# Nanobody variants against toxin HigB-1

The target was toxin HigB-1 from Pseudomonadota: MAIQSFSCPDTEELFTTGKNARFANIRDVAIRKLTQLDAAPTVVFMKMPPGNDLKFYDGAWHVRIKQQWRLIFKWGDAGPYDVRIDDPH

The starting nanobody, numbered sequentially along its chain, was: QVQLVESGGGSVQAGGSLRLSCAASGSISNILEMGWFRQAPGKEREGVAALNPRTGRTYYANSVKGRFTVSLDNAKNTVYLQMNSLKPEDTALYYCAAFELLRGGGDLGLAKEYWGQGTQVTVSA

Here is the predicted structure of the unmutated complex.
Amino acid sequence: MAIQSFSCPDTEELFTTGKNARFANIRDVAIRKLTQLDAAPTVVFMKMPPGNDLKFYDGAWHVRIKQQWRLIFKWGDAGPYDVRIDDPH
Amino acid sequence: QVQLVESGGGSVQAGGSLRLSCAASGSISNILEMGWFRQAPGKEREGVAALNPRTGRTYYANSVKGRFTVSLDNAKNTVYLQMNSLKPEDTALYYCAAFELLRGGGDLGLAKEYWGQGTQVTVSA
């Protein structure tokens, strides 16, 4: 399902333009995970590949991008929302 | 506890059809979603199709929409994947999966997952 909203302007810029200075070192992987999320019809499609390490905690879904970086989102009836990339350390 | 056994894989020419079966032993009453994933040679495993056993709602990857149909026979606890208009790109090891969520949220996310051993589908040009 299409991404309904972002809670992070840098994440929205990366997804819509393909570029963002904050995420330059993780750009290709981050875009790939965002593209998967945008196309996923249900959250369980994010269970694979195993490197996604899909988890739900602190009120949101977490998908591993690279090292400490996580794709964080909520899932409603219309699909993923409040999407952001963050280092939650 | 749920065990999943796939069958129905094989070789077929492009444009052909196959039907995969996934027999579930044990109760599926707590399963949120179950369905099919696949892994092509040299690629990562990806979602293909899923359904919610309680509501009957179905979900499809964009690459298989209109060609594949997932369904459930509640009496047999068996999930099917009808694959039509097959392409060489559909060649993969197909896995049945089931995902159990506990009510109440918290850290329970996809706390329990069950996987079959996989069945090979090969589509020749």
């Amino acid at each position: 399902m299409a991404i309904q909203s972002f809670s992070c302007p840098d994440t929205e810029e990366l997804f819509t333009t393909g570029k963002n200075a904050r995420f330059a070192n993780i750009r290709d992987v981050a875009i790939r995970k965002l593209t998967q999320l945008d196309a996923a019809p249900t959250v369980v499609f994010m269970k694979m590949p195993p490197g996604n390490d899909l988890k739900f905690y602190d009120g949101a879904w977490h998908v591993r991008i690279k090292q400490q970086w996580r794709l964080i989102f909520k899932w409603g009836d219309a699909g993923p929302y409040d999407v952001r990339i963050d280092d939650p350390h | 506890q749920v065990q999943l056994v796939e069958s129905g894989g094989g070789s077929v020419q492009a444009g052909g059809s196959l039907r995969l079966s996934c027999a579930a032993s044990g109760s599926i009453s707590n399963i949120l979603e179950m369905g099919w994933f696949r892994q092509a040679p040299g690629k990562e495993r990806e979602g293909v199709a899923a359904l919610n056993p309680r509501t009957g709602r179905t979900y499809y990857a964009n690459s298989v929409k209109g060609r594949f149909t997932v369904s459930l026979d509640n009496a047999k606890n068996t999930v099917y994947l009808q694959m039509n208009s097959l392409k060489p790109e559909d060649t993969a090891l197909y896995y049945c999966a089931a995902f159990e969520l506990l009510r109440g949220g918290g850290d329970l996310g996809l706390a329990k997952e069950y996987w079959g051993q996989g069945t090979q589908v090969t589509v020749s040009a």

All structures and outcomes here were predicted rather than measured, and real binding may differ.

## CDR1 and CDR3 at the target's Thr42, Val44 and Lys47

The starting design served as the first template. Glu33Val replaced a CDR1 glutamate that hydrogen-bonded to target Thr42 and lay against Thr42 and Val44. When this edit was introduced, predicted binding was greatly weakened. The variant could not be placed reliably on the target. Valine is short and has no polar side-chain group, so loss of the hydrogen bond was a likely cause.

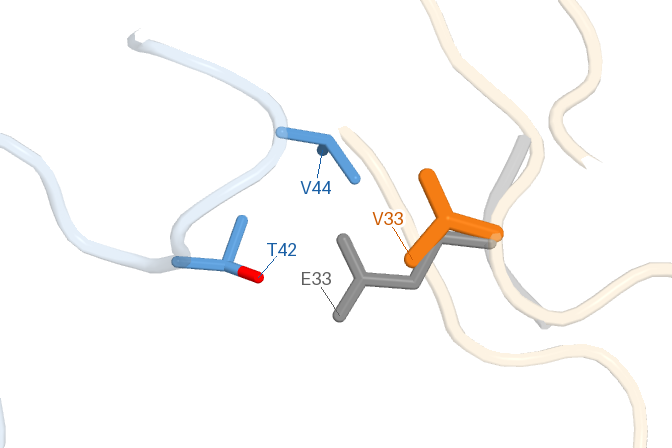
Glu33Val is overlaid on the template's pose beside target Thr42 and Val44, with the old side chain gray, the new one orange and target residues blue. Here and below, any dashes link polar atoms that lie close in one sampled model; only those that persist from model to model count as bonds in the text.

Asp107Phe and Glu113Leu changed two CDR3 residues: Asp107 grazed target Phe56, and Glu113 formed a salt bridge with target Lys47. With this pair, predicted binding deteriorated sharply versus the template. No dependable pose emerged. Leucine cannot pair with the lysine's charge, which may have mattered, although its effect could not be separated from that of the bulky phenylalanine.

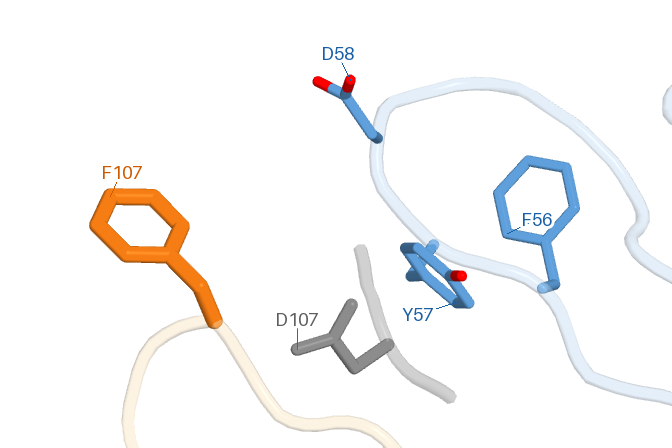
Asp107Phe is overlaid on the template's pose near target Phe56, Tyr57 and Asp58.

Phe99Ile and Gly106Asp were also in CDR3, where Phe99 rested on target Val44 and Lys47 and Gly106 brushed target Phe56 and Tyr57. The binder with both edits was expected to bind far less avidly than the template. Its position on the target was uncertain. Losing the flat ring, the flexible glycine or both could have been responsible.

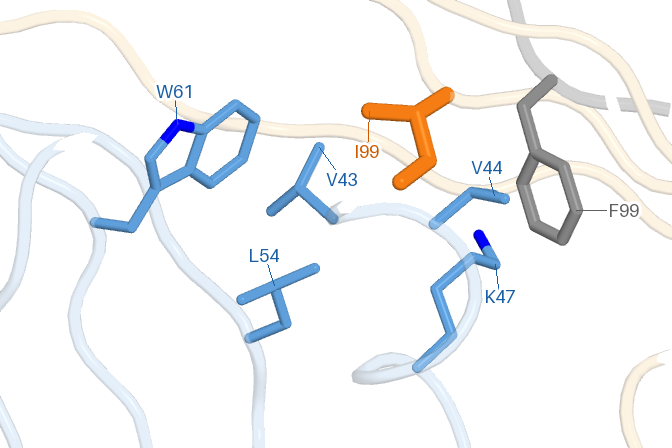
Phe99Ile is shown with target Val43, Val44, Lys47, Leu54 and Trp61.

Phe99Met changed only the ring that lay against target Val44 and Lys47. When it was introduced into the template, modelled binding was weakened. The resulting pose was too uncertain to read contacts from. Methionine is hydrophobic but flexible, which suggested that the site preferred a broad, rigid ring against the valine and the lysine's carbon chain.

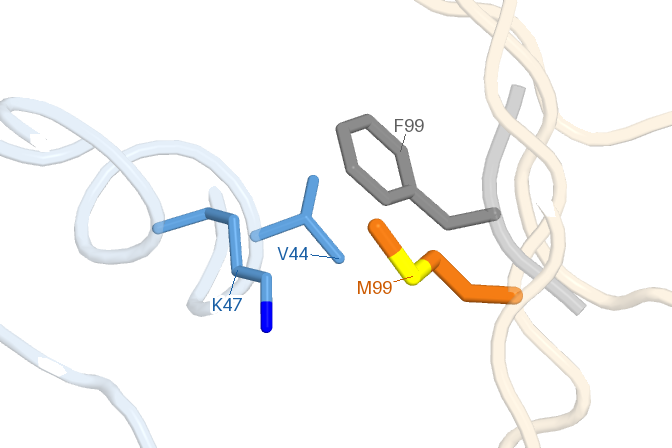
Phe99Met is shown with target Val44 and Lys47.

## CDR2, the interface edge and the hydrophobic contacts

Arg57His and Leu108Glu came together. In CDR2, Arg57 had no lasting contact with the target, while Leu108 in CDR3 only skimmed target Phe56. Predicted binding held steady versus the template, which was kept. The binder's His57 likewise found no stable partner, and Glu108 still skimmed Phe56. Both positions probably lay far enough toward the edge to tolerate these changes in charge.

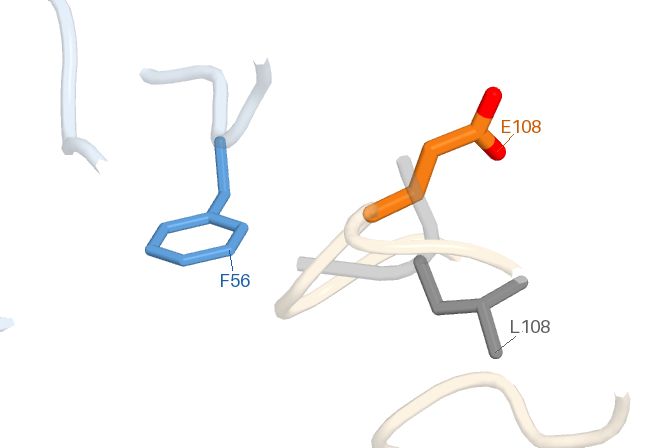
Leu108Glu is shown with target Phe56.

Phe99Leu was paired with Gly109Ala, replacing the ring on target Val44 and Lys47 and a glycine in light contact with target Phe56 and Trp61. This binder was expected to bind less avidly than the template. It had no trustworthy pose. The result fit a preference for an aromatic ring at position 99, though the alanine might also have contributed.

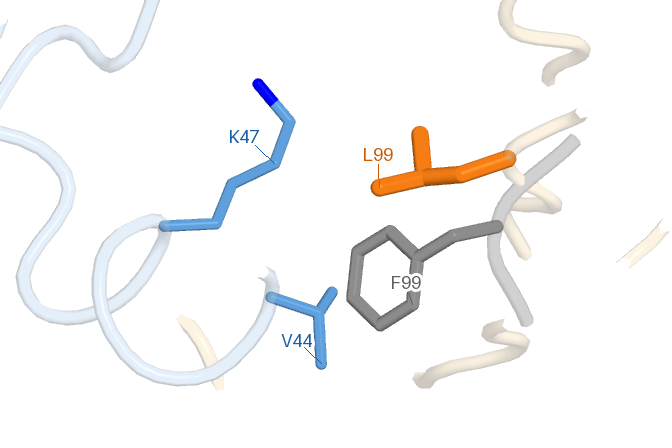
Phe99Leu is shown with target Val44 and Lys47.

Glu33Trp and Leu110Ile replaced the hydrogen-bond partner of target Thr42 and a CDR3 leucine that leaned on target Lys47 and Trp61. When both entered the template, predicted binding was greatly weakened. The complex could not be modelled with confidence. Tryptophan may have crowded the glutamate's site, and isoleucine's branch near the backbone may have disturbed the loop, but neither effect was isolated.

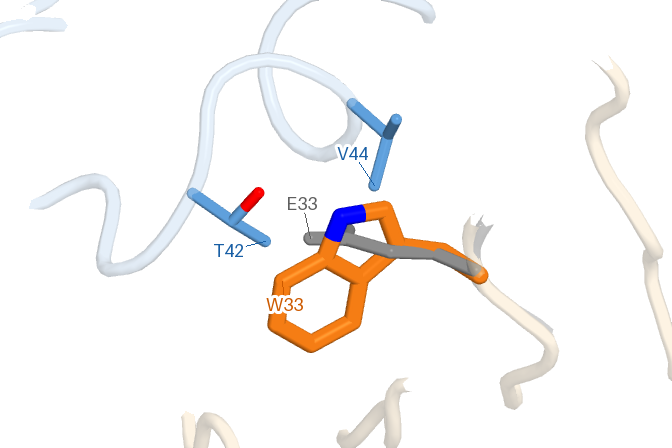
Glu33Trp is overlaid on the template's pose beside target Thr42 and Val44.

Arg57Trp put a large aromatic group in place of the CDR2 arginine, which had no consistent target contact. With this edit, computed binding deteriorated severely versus the template. No reliable placement was found, and the contacts did not explain the loss.

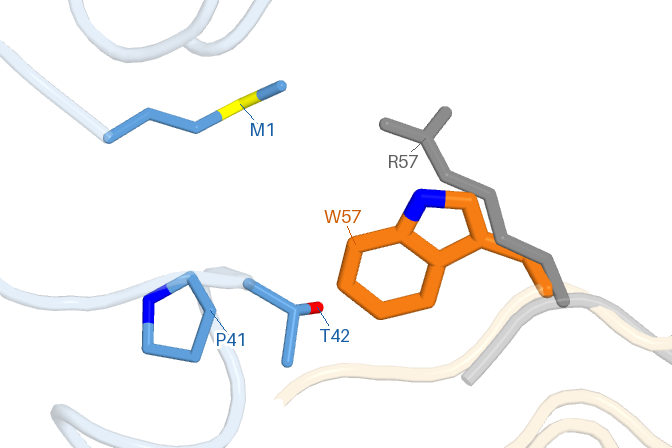
Arg57Trp is overlaid on the template's pose near target Met1, Pro41 and Thr42.

Arg57Lys and Lys112Ser changed that same arginine and a CDR3 lysine, neither of which touched the target persistently. The binder with this pair was expected to bind more avidly than the template, and it became the new template. Neither Lys57 nor Ser112 made a stable contact. An indirect effect on loop shape or charge was possible, but neither edit could be credited alone.

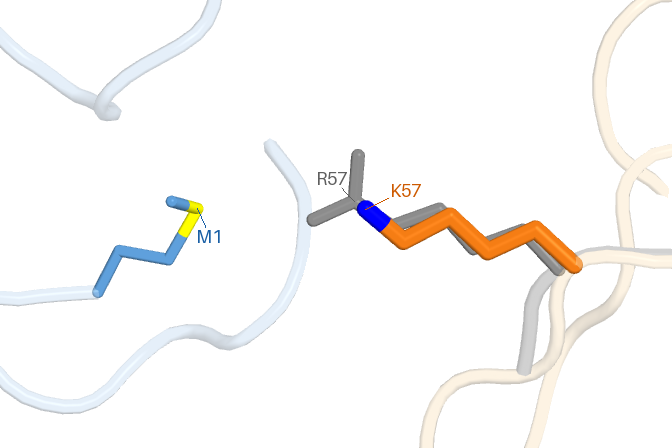
Arg57Lys is shown with target Met1.

## CDR3 at the target's Lys47 and the Phe56 strand

Leu108Glu was then made alone, replacing a leucine that lightly touched target Phe56 and Trp61. When it was introduced, predicted binding was left essentially unchanged, and the edit was not carried forward. Glu108 kept only a glancing contact with Phe56. The side chain was probably exposed enough for a charge to cost little.

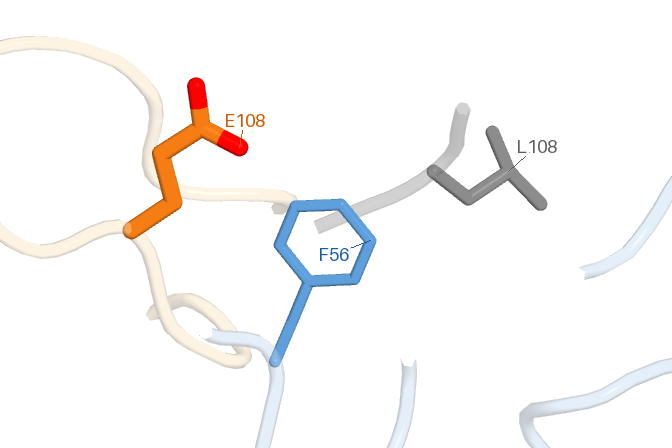
Leu108Glu is shown beside target Phe56, with the template overlaid on the variant's pose.

Glu113Asp shortened by one carbon the side chain that formed the salt bridge with target Lys47. With this edit, predicted binding improved greatly over the template, and the variant took its place. Asp113 preserved the salt bridge and also packed against Lys47. The shorter, less flexible acid plausibly held the lysine closer and gave up less freedom on binding.

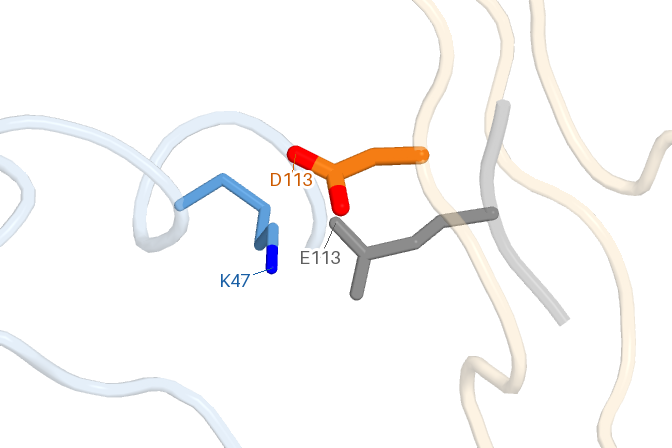
Glu113Asp is shown with target Lys47.

Gly109Ile and Ala111Val enlarged two small CDR3 residues. Gly109 just reached target Phe56 and Trp61, and Ala111 had no regular contact. The resulting binder was expected to bind more avidly than the template, and both edits were carried forward. Ile109 lay against target Phe56, with a hydrogen bond joining their backbones. Val111 made a backbone hydrogen bond to target Lys47 and nestled among Lys47, Leu54 and Trp61.

Their neighbours shifted too: binder Leu110 left Lys47 and Trp61 for target Lys55, and binder Leu108 settled on target Tyr57. Isoleucine and valine are beta-branched and favor an extended backbone, so together they may have helped CDR3 lie along the target strand while covering hydrophobic surface.

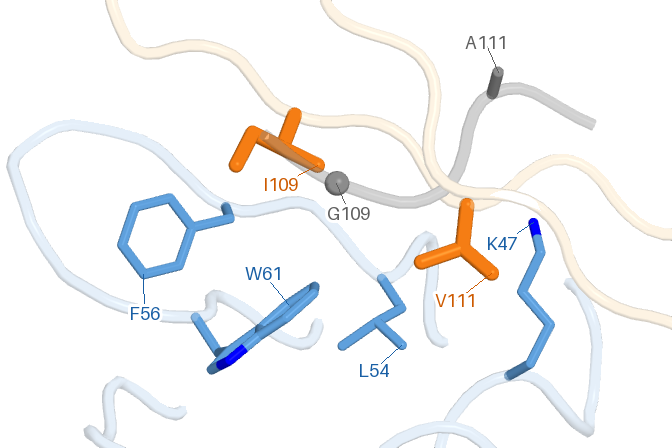
Gly109Ile and Ala111Val are shown with target Lys47, Leu54, Phe56 and Trp61, with the template overlaid on the variant's pose.

Phe99Met was tried again in this template, where Phe99 still sat on target Val44 and Lys47. When it was introduced, modelled binding was greatly weakened. Met99 touched the same residues, but framework Phe37 lost a contact it had by then acquired with target Phe45. Reaching the same partners was apparently not enough, and the ring may also have supported the packing around it.

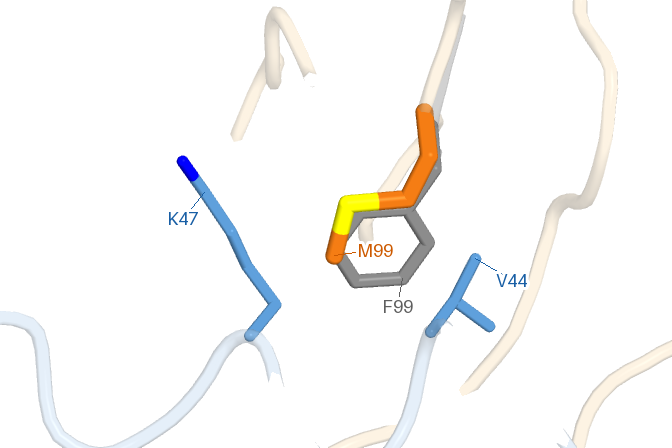
Phe99Met is shown beside target Val44 and Lys47.

## Polar contacts at the target's Asp58 and Thr42

Asp107Arg reversed the charge of a binder residue that rested on target Tyr57 and hydrogen-bonded to the backbone of target Asp58, close to that residue's own negative charge. Predicted binding held steady versus the template, so Asp107 stayed. Arg107 lay against Tyr57 and Asp58, forming a salt bridge and a backbone-to-backbone hydrogen bond with the latter. The cost of stripping water from a long, flexible side chain and fixing it in place may have cancelled the benefit of pairing the charges.

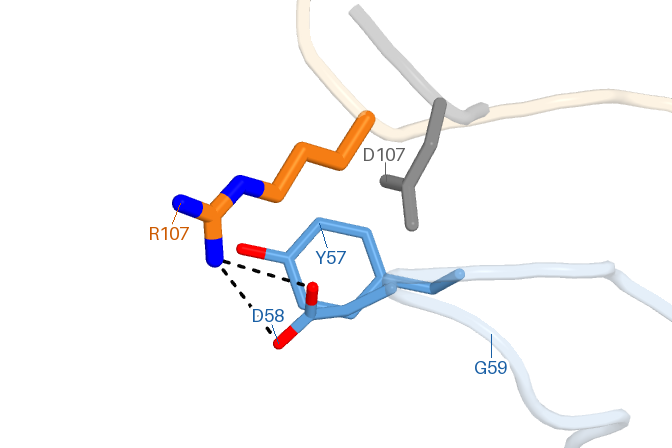
Asp107Arg is shown with target Tyr57, Asp58 and Gly59.

Glu33Ala and Leu108Phe replaced the glutamate at target Thr42 and Val44 and the leucine on target Tyr57. The binder with these edits was expected to bind far less avidly than the template. Ala33 touched only Val44, without the hydrogen bond to Thr42. Phe108 reached target Lys55 as well as Tyr57, but binder Asp107 lost its contacts with Tyr57 and Asp58. Either disruption could have contributed.

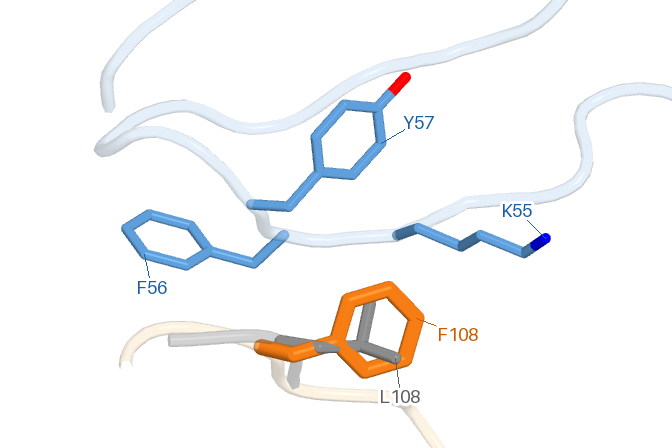
Leu108Phe is shown with target Lys55, Phe56 and Tyr57.

Glu33Thr placed a short polar residue where the glutamate hydrogen-bonded to target Thr42 and touched Thr42 and Val44. When it was introduced into the template, predicted binding was greatly weakened. Thr33 kept Val44 but lost Thr42, and a new contact between binder Ala50 and target Phe45 did not compensate. Polarity alone seemed insufficient, and the position probably needed glutamate's reach, its carboxylate or both.

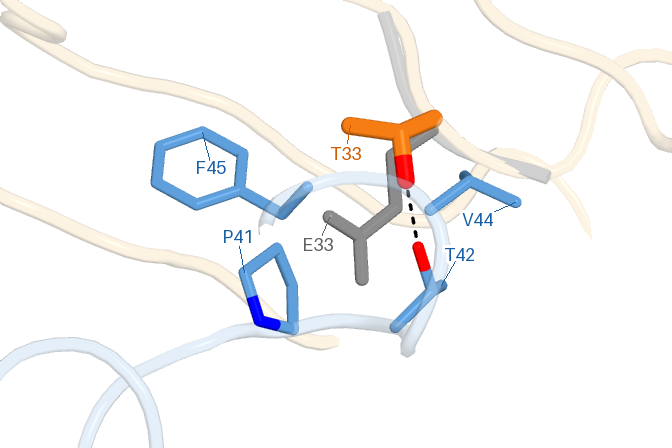
Glu33Thr is shown with target Pro41, Thr42, Val44 and Phe45, with the template overlaid on the variant's pose.

## The whole interface

The best design carried Arg57Lys, Gly109Ile, Ala111Val, Lys112Ser and Glu113Asp. It was predicted to bind far better than the starting nanobody, and its interface was modelled with confidence.

Its sequence was: QVQLVESGGGSVQAGGSLRLSCAASGSISNILEMGWFRQAPGKEREGVAALNPRTGKTYYANSVKGRFTVSLDNAKNTVYLQMNSLKPEDTALYYCAAFELLRGGGDLILVSDYWGQGTQVTVSA

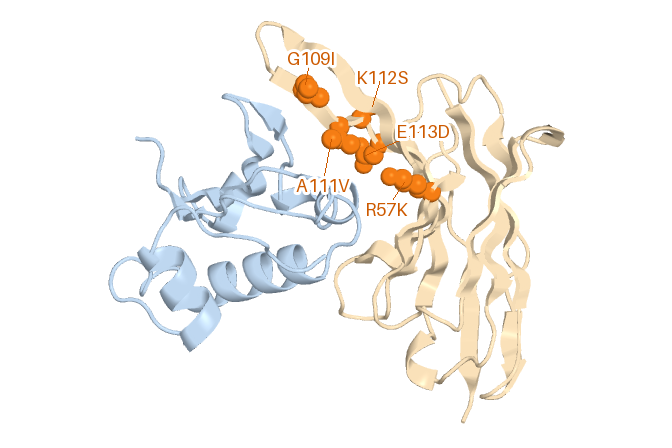
The final complex is shown with the target pale blue, the binder pale orange and the side chains that differ from the start as orange spheres.

The predictions favored a binder with a long acid at position 33 to hydrogen-bond to target Thr42, an aromatic ring at 99 against target Val44 and Lys47, and a short acid at 113 to pair with Lys47. They also favored beta-branched hydrophobic residues at 109 and 111, tested as a pair, which covered target Leu54, Phe56 and Trp61 and added backbone hydrogen bonds. Binder Phe37, Arg45 and Trp115 met target Met48, and binder Tyr59 lay on target Pro41 and Thr42, but these positions were never varied.

Arginine at binder position 107 and glutamate at 108 were tolerated without predicted gain, the latter tested only before CDR3 rearranged. Lys57 and Ser112 were favored together despite having no stable contacts. The predictions argued against shortening Glu33, trading Phe99 for a nonaromatic side chain or placing tryptophan at binder position 57, and, less certainly, against removing the acid at 113.